The target is a PqqD family protein from Bacillaceae: MKKKIYILKKDIFFDKNPEGIFILSPKGETLILDDEVAMVIWKEFNENSHLTNENLVGKLLIDFNLDVTFKERVENDVTRFFAELLNHGLIEEREYELHESIH

The starting binder is a 123-residue nanobody: EVQLVESGGGLVQAGGSLRLFCAASGFTVSTYVMAWLRQAPGKRREWVATILRSGGTLYADSVKDRFTISRDNAKNTVSLQMNSLKPEDTAIYFCARMDNRIVTQKGGNFTYWGQGTQVTVSS

The two are predicted to dock like this:
């Protein structure tokens, strides 16, 4: 069984100001996160060695006081945002295999 | 249904001014990043100005200090005030909405735009 983790690329420069988080991408483009959900996720990437979709979804449900009926919507939003972060070269996706020694 | 309708274009002499309007329906303009793009004949579509959800504004170097993007939340409209117009500003101007959470000014990152309004600046 394989599990995906996501890791922030090294040496990404960014600056937080009242209008949002301004990021210099590896491609030299200025990127801006100006909504609360995006900024929370960016903070999590900077504070942790890696993230999983499941851990981040759980945190977002708690932080935004959302009950379980929002879980699928939050999962979809996180998946879409991770795809954006990957496309801009801001994060890496890695897989590792879980041992199936559980019997 | 999401719709964006641009208006206010026309013919103006160099040094003149125009104000463009973008009427939005099907969504609230203040909850999205909104922008103006333009496309001159034979050229690629280029970014002109952006207004962030916070109200912060960004401008392309070519229009900085001459153009002003603004938002009227009560009328659900976005405007572009264009002053000191030059023949180089001649283009079709498009109002655009960004659906992605990462904001960028490069072309191709805006999801919806209208049919555009023609601005022609004569010398």
């Amino acid at each position: 069984m394989k599990k995906k983790i996501y890791i922030l690329k090294k040496d990404i420069f960014f600056d937080k100001n009242p209008e949002g988080i301004f990021i210099l991408s590896p491609k030299g483009e200025t990127l801006i996160l100006d909504d609360e959900v995006a900024m929370v996720i960016w903070k999590e990437f900077n504070e942790n060695s890696h993230l999983t979709n499941e851990n981040l979804v759980g945190k977002l449900l708690i932080d935004f006081n959302l009950d379980v009926t929002f879980k699928e919507r939050v999962e979809n939003d996180v998946t879409r945002f991770f795809a954006e972060l990957l496309n801009h070269g801001l994060i890496e996706e890695r897989e590792y295999e879980l041992h199936e020694s559980i019997h | 249904e999401v719709q964006l309708v641009e208006s206010g274009g026309g013919l103006v002499q160099a040094g003149g001014s125009l104000r463009l309007f973008c009427a939005a329906s099907g969504f609230t303009v203040s909850t999205y990043v909104m922008a103006w793009l333009r496309q001159a004949p034979g050229k690629r579509r280029e970014w002109v100005a952006t207004i962030l959800r916070s109200g912060g504004t960004l401008y392309a170097d070519s229009v900085k200090d001459r153009f002003t993007i603004s938002r009227d939340n009560a009328k659900n409209t976005v405007s572009l005030q264009m002053n000191s117009l030059k023949p180089e500003d001649t283009a079709i101007y498009f109002c655009a909405r960004m659906d992605n959470r990462i904001v960028t000014q490069k072309g191709g990152n805006f999801t919806y735009w209208g049919q555009g309004t023609q601005v022609t600046v004569s010398s």

The site joins a target strand carrying Leu31, Ile32 and Leu33, an acidic loop at Asp34 and Asp35, and a helical face running from Asp77 to His88. The binder's CDR2 loop meets the acidic loop, while CDR3 reaches both strand and helix. Numbering is sequential along each chain, not by an antibody scheme. All structures and outcomes here come from computation rather than measurement.

## Mutant 1

Problem: What does p.Ser54Thr, which adds a methyl group in CDR2, do?

Solution: Computed binding goes up, and the edit is kept. Serine only grazes target Glu19 and Asp34, whereas threonine rests against Glu19 and hydrogen-bonds to its backbone. Binder Leu52 also gains contact with target Ile32. The branch may help orient the hydroxyl.

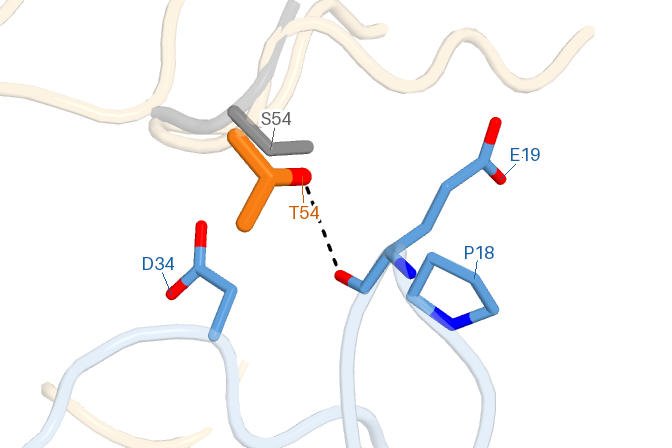
The edit p.Ser54Thr, old side chain gray and new orange, with target Pro18, Glu19 and Asp34 in blue. Dashes in these pictures mark polar contacts in a single prediction; a bond that most other predictions lack is treated as absent in the text.

## Mutant 2

Problem: How does p.Arg53Tyr fare next door?

Solution: Computed binding falls far below that of the best design so far. Arg53 holds target Asp34 through a salt bridge and its own backbone. The mutant cannot be placed reliably, perhaps because tyrosine lacks the positive charge.

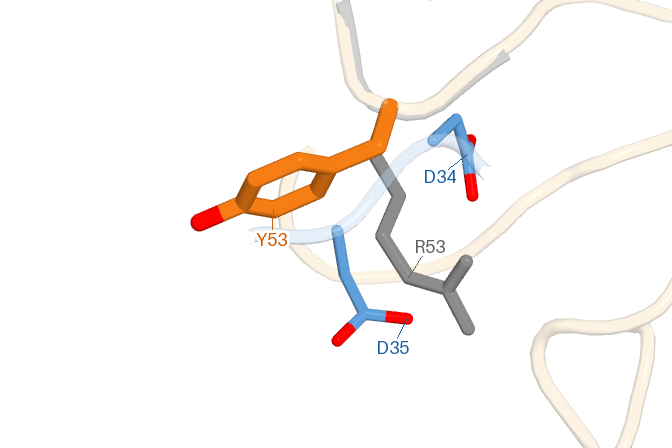
Here p.Arg53Tyr is overlaid on the earlier pose, beside target Asp34 and Asp35.

## Mutant 3

Problem: What happens when p.Leu52Lys adds a positive charge to CDR2?

Solution: Computed binding drops sharply. Leucine lies against target Ile32 and Asp34, and lysine yields no trustworthy pose. Despite the nearby acid, this spot seems to prefer a compact hydrophobic group.

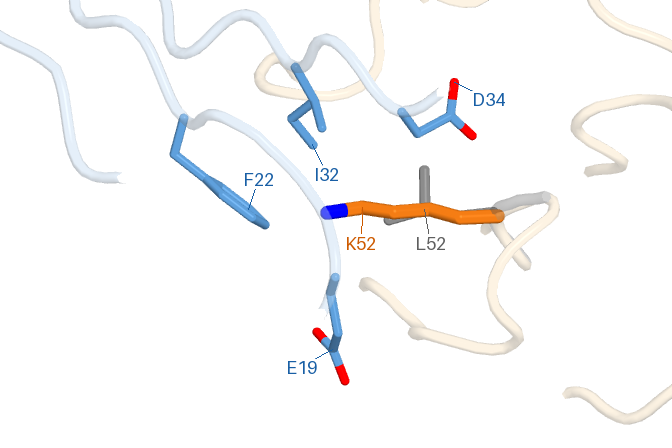
The earlier pose carries p.Leu52Lys near target Glu19, Phe22, Ile32 and Asp34.

## Mutant 4

Problem: In CDR3, what is the effect of p.Arg101Gly/p.Val103Ile?

Solution: Computed binding goes far down. Glycine removes a side chain that salt-bridges to target Asp35 and touches Val37 and Phe81, while isoleucine adds bulk beside target Ile32. The resulting pose is uncertain, and either edit could be responsible.

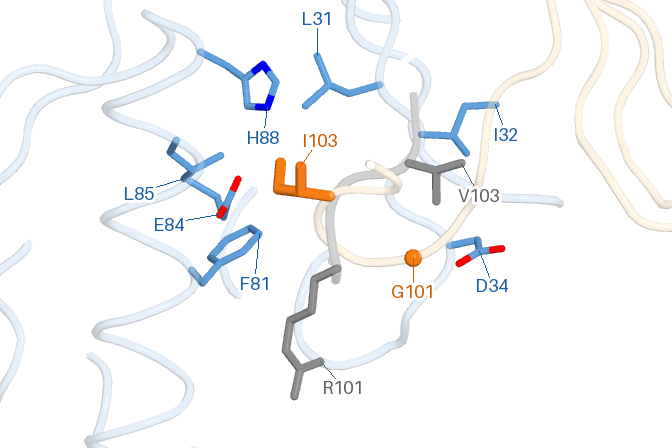
The pair p.Arg101Gly/p.Val103Ile appears with target Ile32, Asp34, Phe81 and Glu84.

## Mutant 5

Problem: What about p.Arg101His on its own?

Solution: Computed binding holds about level, so arginine stays. Histidine gives up the salt bridge to target Asp35 but lies against Phe81 and Glu84, keeping the backbone hydrogen bond to the latter. The bridge appears dispensable when helix packing remains.

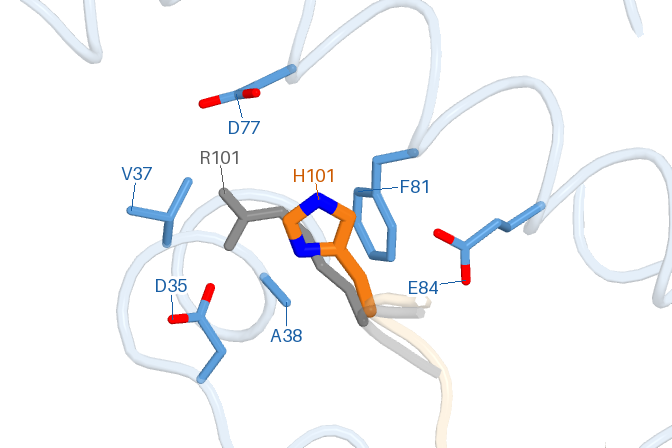
Target Asp35, Phe81 and Glu84 surround p.Arg101His.

## Mutant 6

Problem: How does CDR2 respond to two aromatic rings, p.Leu52Tyr/p.Thr54Tyr?

Solution: Computed binding plunges, and no dependable pose emerges. The rings may crowd the space where leucine meets target Ile32 and threonine bonds to target Glu19, though their effects cannot be separated.

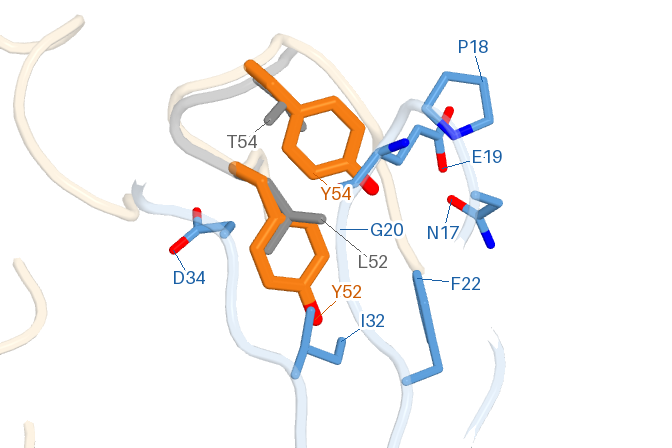
Laid onto the earlier pose, p.Leu52Tyr/p.Thr54Tyr appears with target Glu19, Phe22, Ile32 and Asp34.

## Mutant 7

Problem: What follows from trimming a CDR3 side chain with p.Asn100Ala?

Solution: Computed binding is essentially unchanged, and the edit is not kept. Contact with target Glu84 fades, while binder Arg101 gains packing against target Asp35 and Ala38. Either the amide matters little or these shifts offset each other.

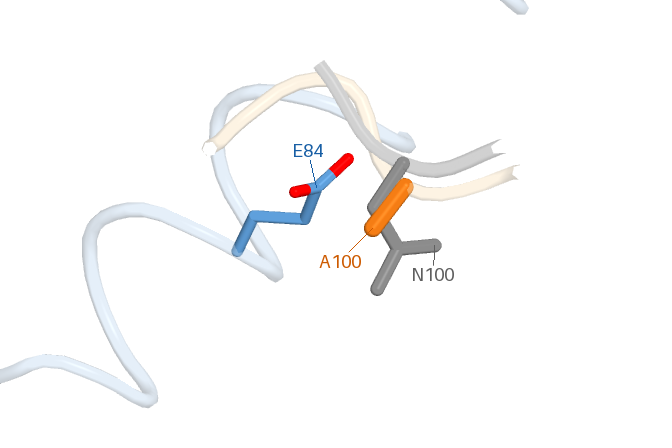
The edit p.Asn100Ala sits beside target Glu84.

## Mutant 8

Problem: Where does p.Leu52His leave the design?

Solution: Computed binding goes down steeply. The model cannot settle on a pose, but a flat, polar ring is plausibly a poor substitute for leucine against target Ile32.

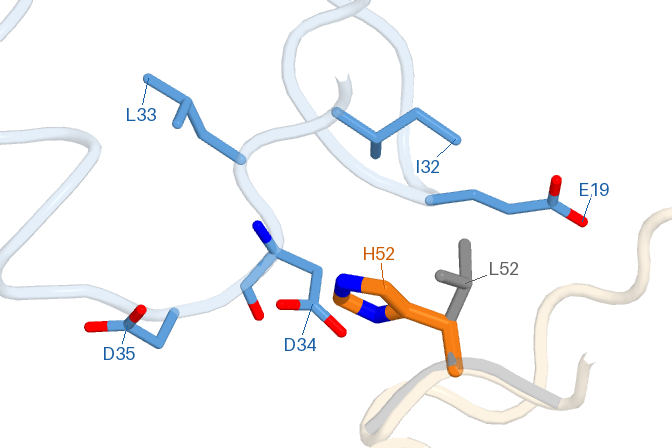
An overlay on the earlier pose shows p.Leu52His with target Glu19, Ile32 and Asp34.

## Mutant 9

Problem: What does p.Arg101Tyr/p.Gly108Glu do in CDR3?

Solution: Computed binding rises, and both edits join the best design so far. Tyrosine trades the salt bridge to target Asp35 for hydrogen bonds to target Asp77 and Arg80, and lies against Arg80, Phe81 and Glu84. A ring with a polar tip seems suited to this partly aromatic, partly charged helix. Binder Glu108 makes no lasting contact, yet neither edit can take sole credit.

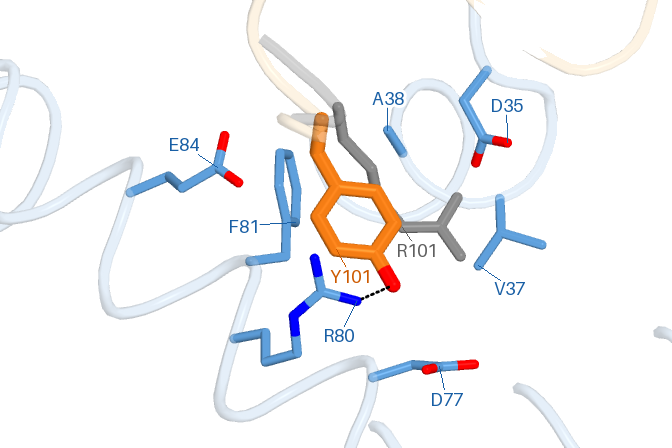
The edit p.Arg101Tyr faces target Asp77, Arg80, Phe81 and Glu84.

## Mutant 10

Problem: What comes of an adjacent glutamate, p.Gly107Glu?

Solution: Computed binding goes up, and the edit is carried forward. Neither glycine nor glutamate touches the target consistently here, so contacts do not explain the gain.

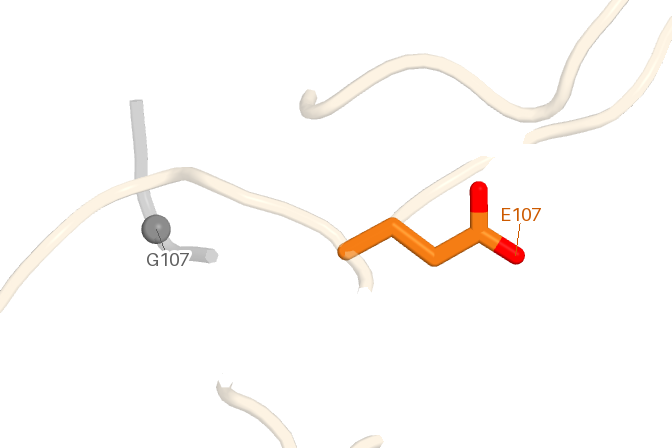
For p.Gly107Glu, the old binder is laid onto the new pose, with no target residue near enough to draw.

## Mutant 11

Problem: How does the CDR3 pair p.Asn100Arg/p.Val103Thr compare with the best design so far?

Solution: Computed binding goes down. Binder position 100 still touches target Glu84, and position 103 keeps its packing and backbone hydrogen bond with target Ile32. These unchanged contacts single out neither edit.

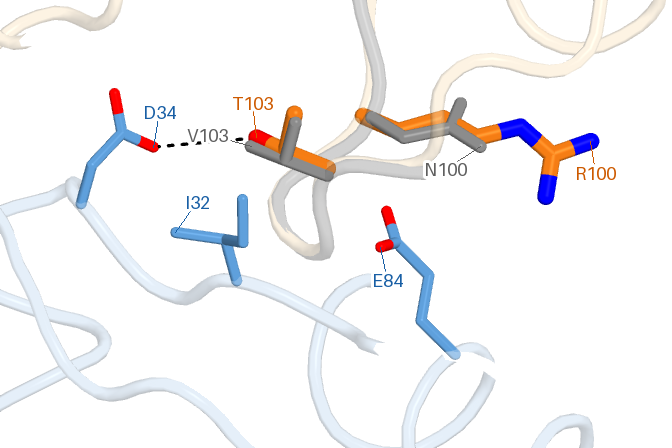
Target Ile32, Asp34 and Glu84 accompany p.Asn100Arg/p.Val103Thr.

## Mutant 12

Problem: Back in CDR2, what results from p.Leu52Arg?

Solution: A large fall in computed binding follows. Arginine forms salt bridges with target Glu19 and Asp34 and bonds to the Glu19 backbone, but leucine's packing against target Ile32 disappears. Binder Arg53 also loses its packing and backbone bond with Asp34, and binder Thr54 its bond to Glu19. The new charge pairs apparently cost more than they supply.

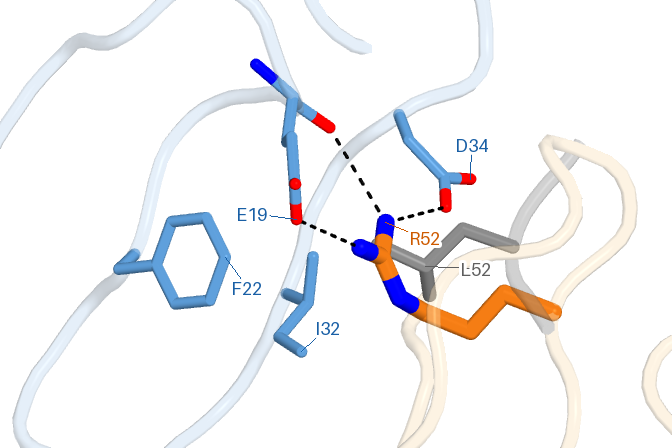
The edit p.Leu52Arg lies among target Glu19, Phe22, Ile32 and Asp34.

## Mutant 13

Problem: What if p.Asp99Gly removes an acidic side chain from CDR3?

Solution: Computed binding declines. Both residues merely brush target Arg80, so contacts offer no explanation. Glycine may make the loop too flexible.

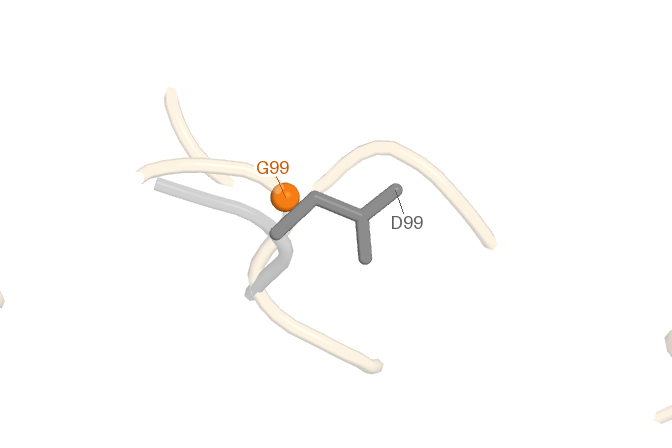
The edit p.Asp99Gly is shown with no target residue within drawing range.

## Mutant 14

Problem: Further along CDR3, how does p.Ile102Gln/p.Thr104Ser fare?

Solution: Computed binding goes far down, leaving no credible pose. Ile102 nestles among target Leu31, Leu33, Phe81, Glu84, Leu85 and His88, whereas Thr104 only skims Leu31 and His88. A polar amide in that largely hydrophobic pocket is the likelier cause, though it is not tested alone.

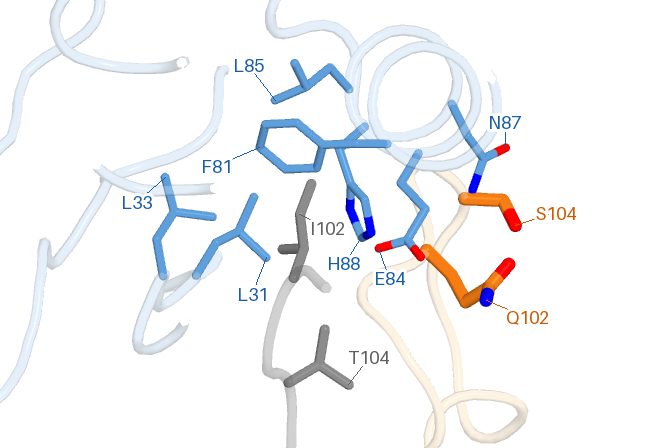
Superposed on the earlier pose, p.Ile102Gln/p.Thr104Ser appears with target Leu31, Leu33, Phe81, Leu85 and His88.

## Mutant 15

Problem: What does p.Val103Pro do to the design?

Solution: Computed binding drops heavily. Valine pairs backbone to backbone with target Ile32, while proline loses that bond and hardly reaches Ile32 or Asp34. Its missing amide hydrogen and constrained ring probably prevent the pairing.

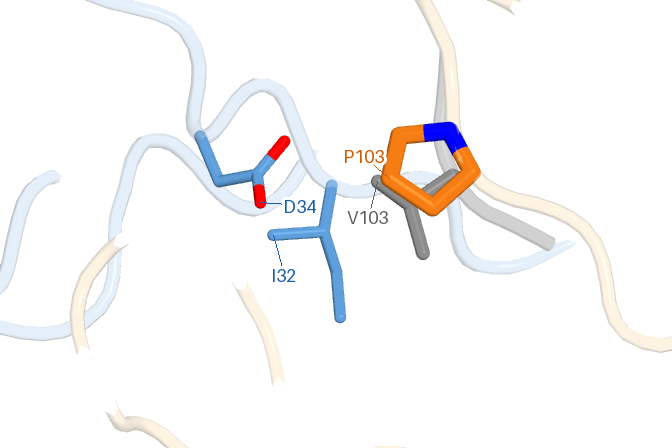
Target Ile32 and Asp34 are drawn beside p.Val103Pro.

## Mutant 16

Problem: What happens when p.Arg53Gly/p.Tyr101Asp alters both loops?

Solution: Computed binding falls a long way, and the pose becomes unreliable. Glycine cannot salt-bridge to target Asp34, and aspartate replaces the ring with a negative charge near target Asp77 and Glu84. Either change could hurt.

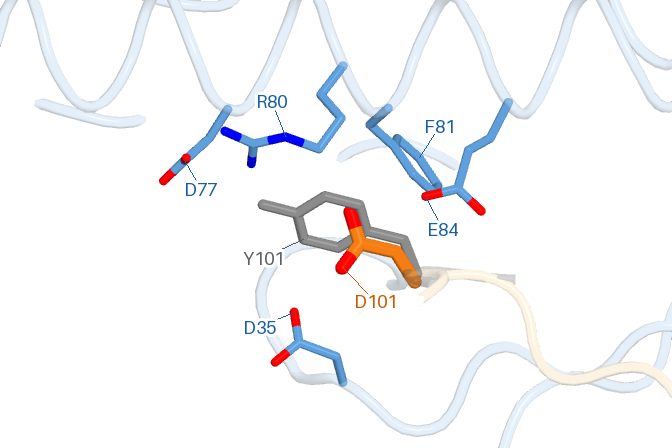
The edit p.Tyr101Asp appears with target Asp77, Arg80, Phe81 and Glu84.

## Mutant 17

Problem: What is the effect of p.Val103Thr alone?

Solution: Computed binding goes down, so this edit could account for the decline in mutant 11. Threonine resembles valine in shape and keeps its contacts with target Ile32. A hydroxyl presumably suits that nonpolar neighbor less well than a methyl does.

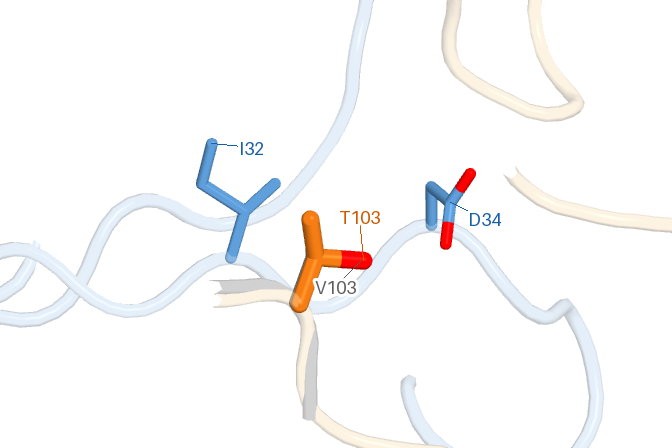
The edit p.Val103Thr lies next to target Ile32 and Asp34.

## What the target wants

The best design overall carries p.Ser54Thr/p.Arg101Tyr/p.Gly107Glu/p.Gly108Glu, with computed binding far above the start: EVQLVESGGGLVQAGGSLRLFCAASGFTVSTYVMAWLRQAPGKRREWVATILRTGGTLYADSVKDRFTISRDNAKNTVSLQMNSLKPEDTAIYFCARMDNYIVTQKEENFTYWGQGTQVTVSS

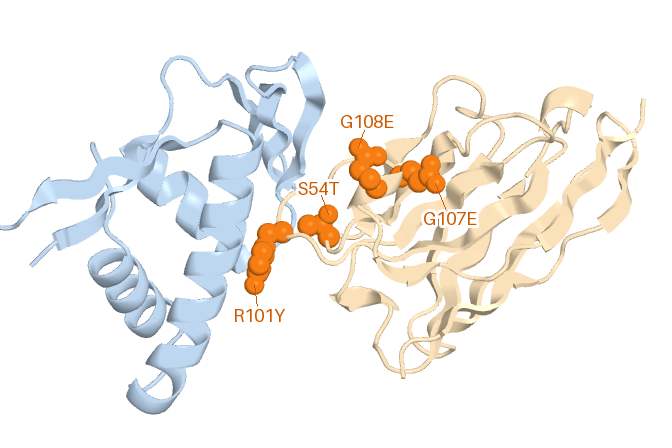
The final complex shows the target in pale blue, the binder in pale orange and the changed side chains as orange spheres.

The predictions favor a hydrophobic center in the binder's CDR3, with Ile102 between the target's strand and helix and Val103 pairing its backbone with target Ile32. Binder position 101 seems to need a sizable side chain against target Phe81, and tyrosine there also bonds to target Asp77 and Arg80. Binder position 100 tolerates alanine, while Asp99 and Glu107 are preferred to glycine for reasons the contacts leave open.

In CDR2, the models favor Leu52 against target Ile32, Arg53 paired with target Asp34, and Thr54 bonded to the backbone of target Glu19. Binder Leu58 against target Phe22 and Ile32, and binder Lys106 paired with target Glu29, complete the predicted interface, though neither is varied.

The predictions argue against charged or aromatic replacements for binder Leu52, threonine or proline at 103, loss of Arg53 and, less certainly, a polar residue at 102. Even beside this target's acidic loops, they favor preserving packing and backbone hydrogen bonds over adding salt bridges.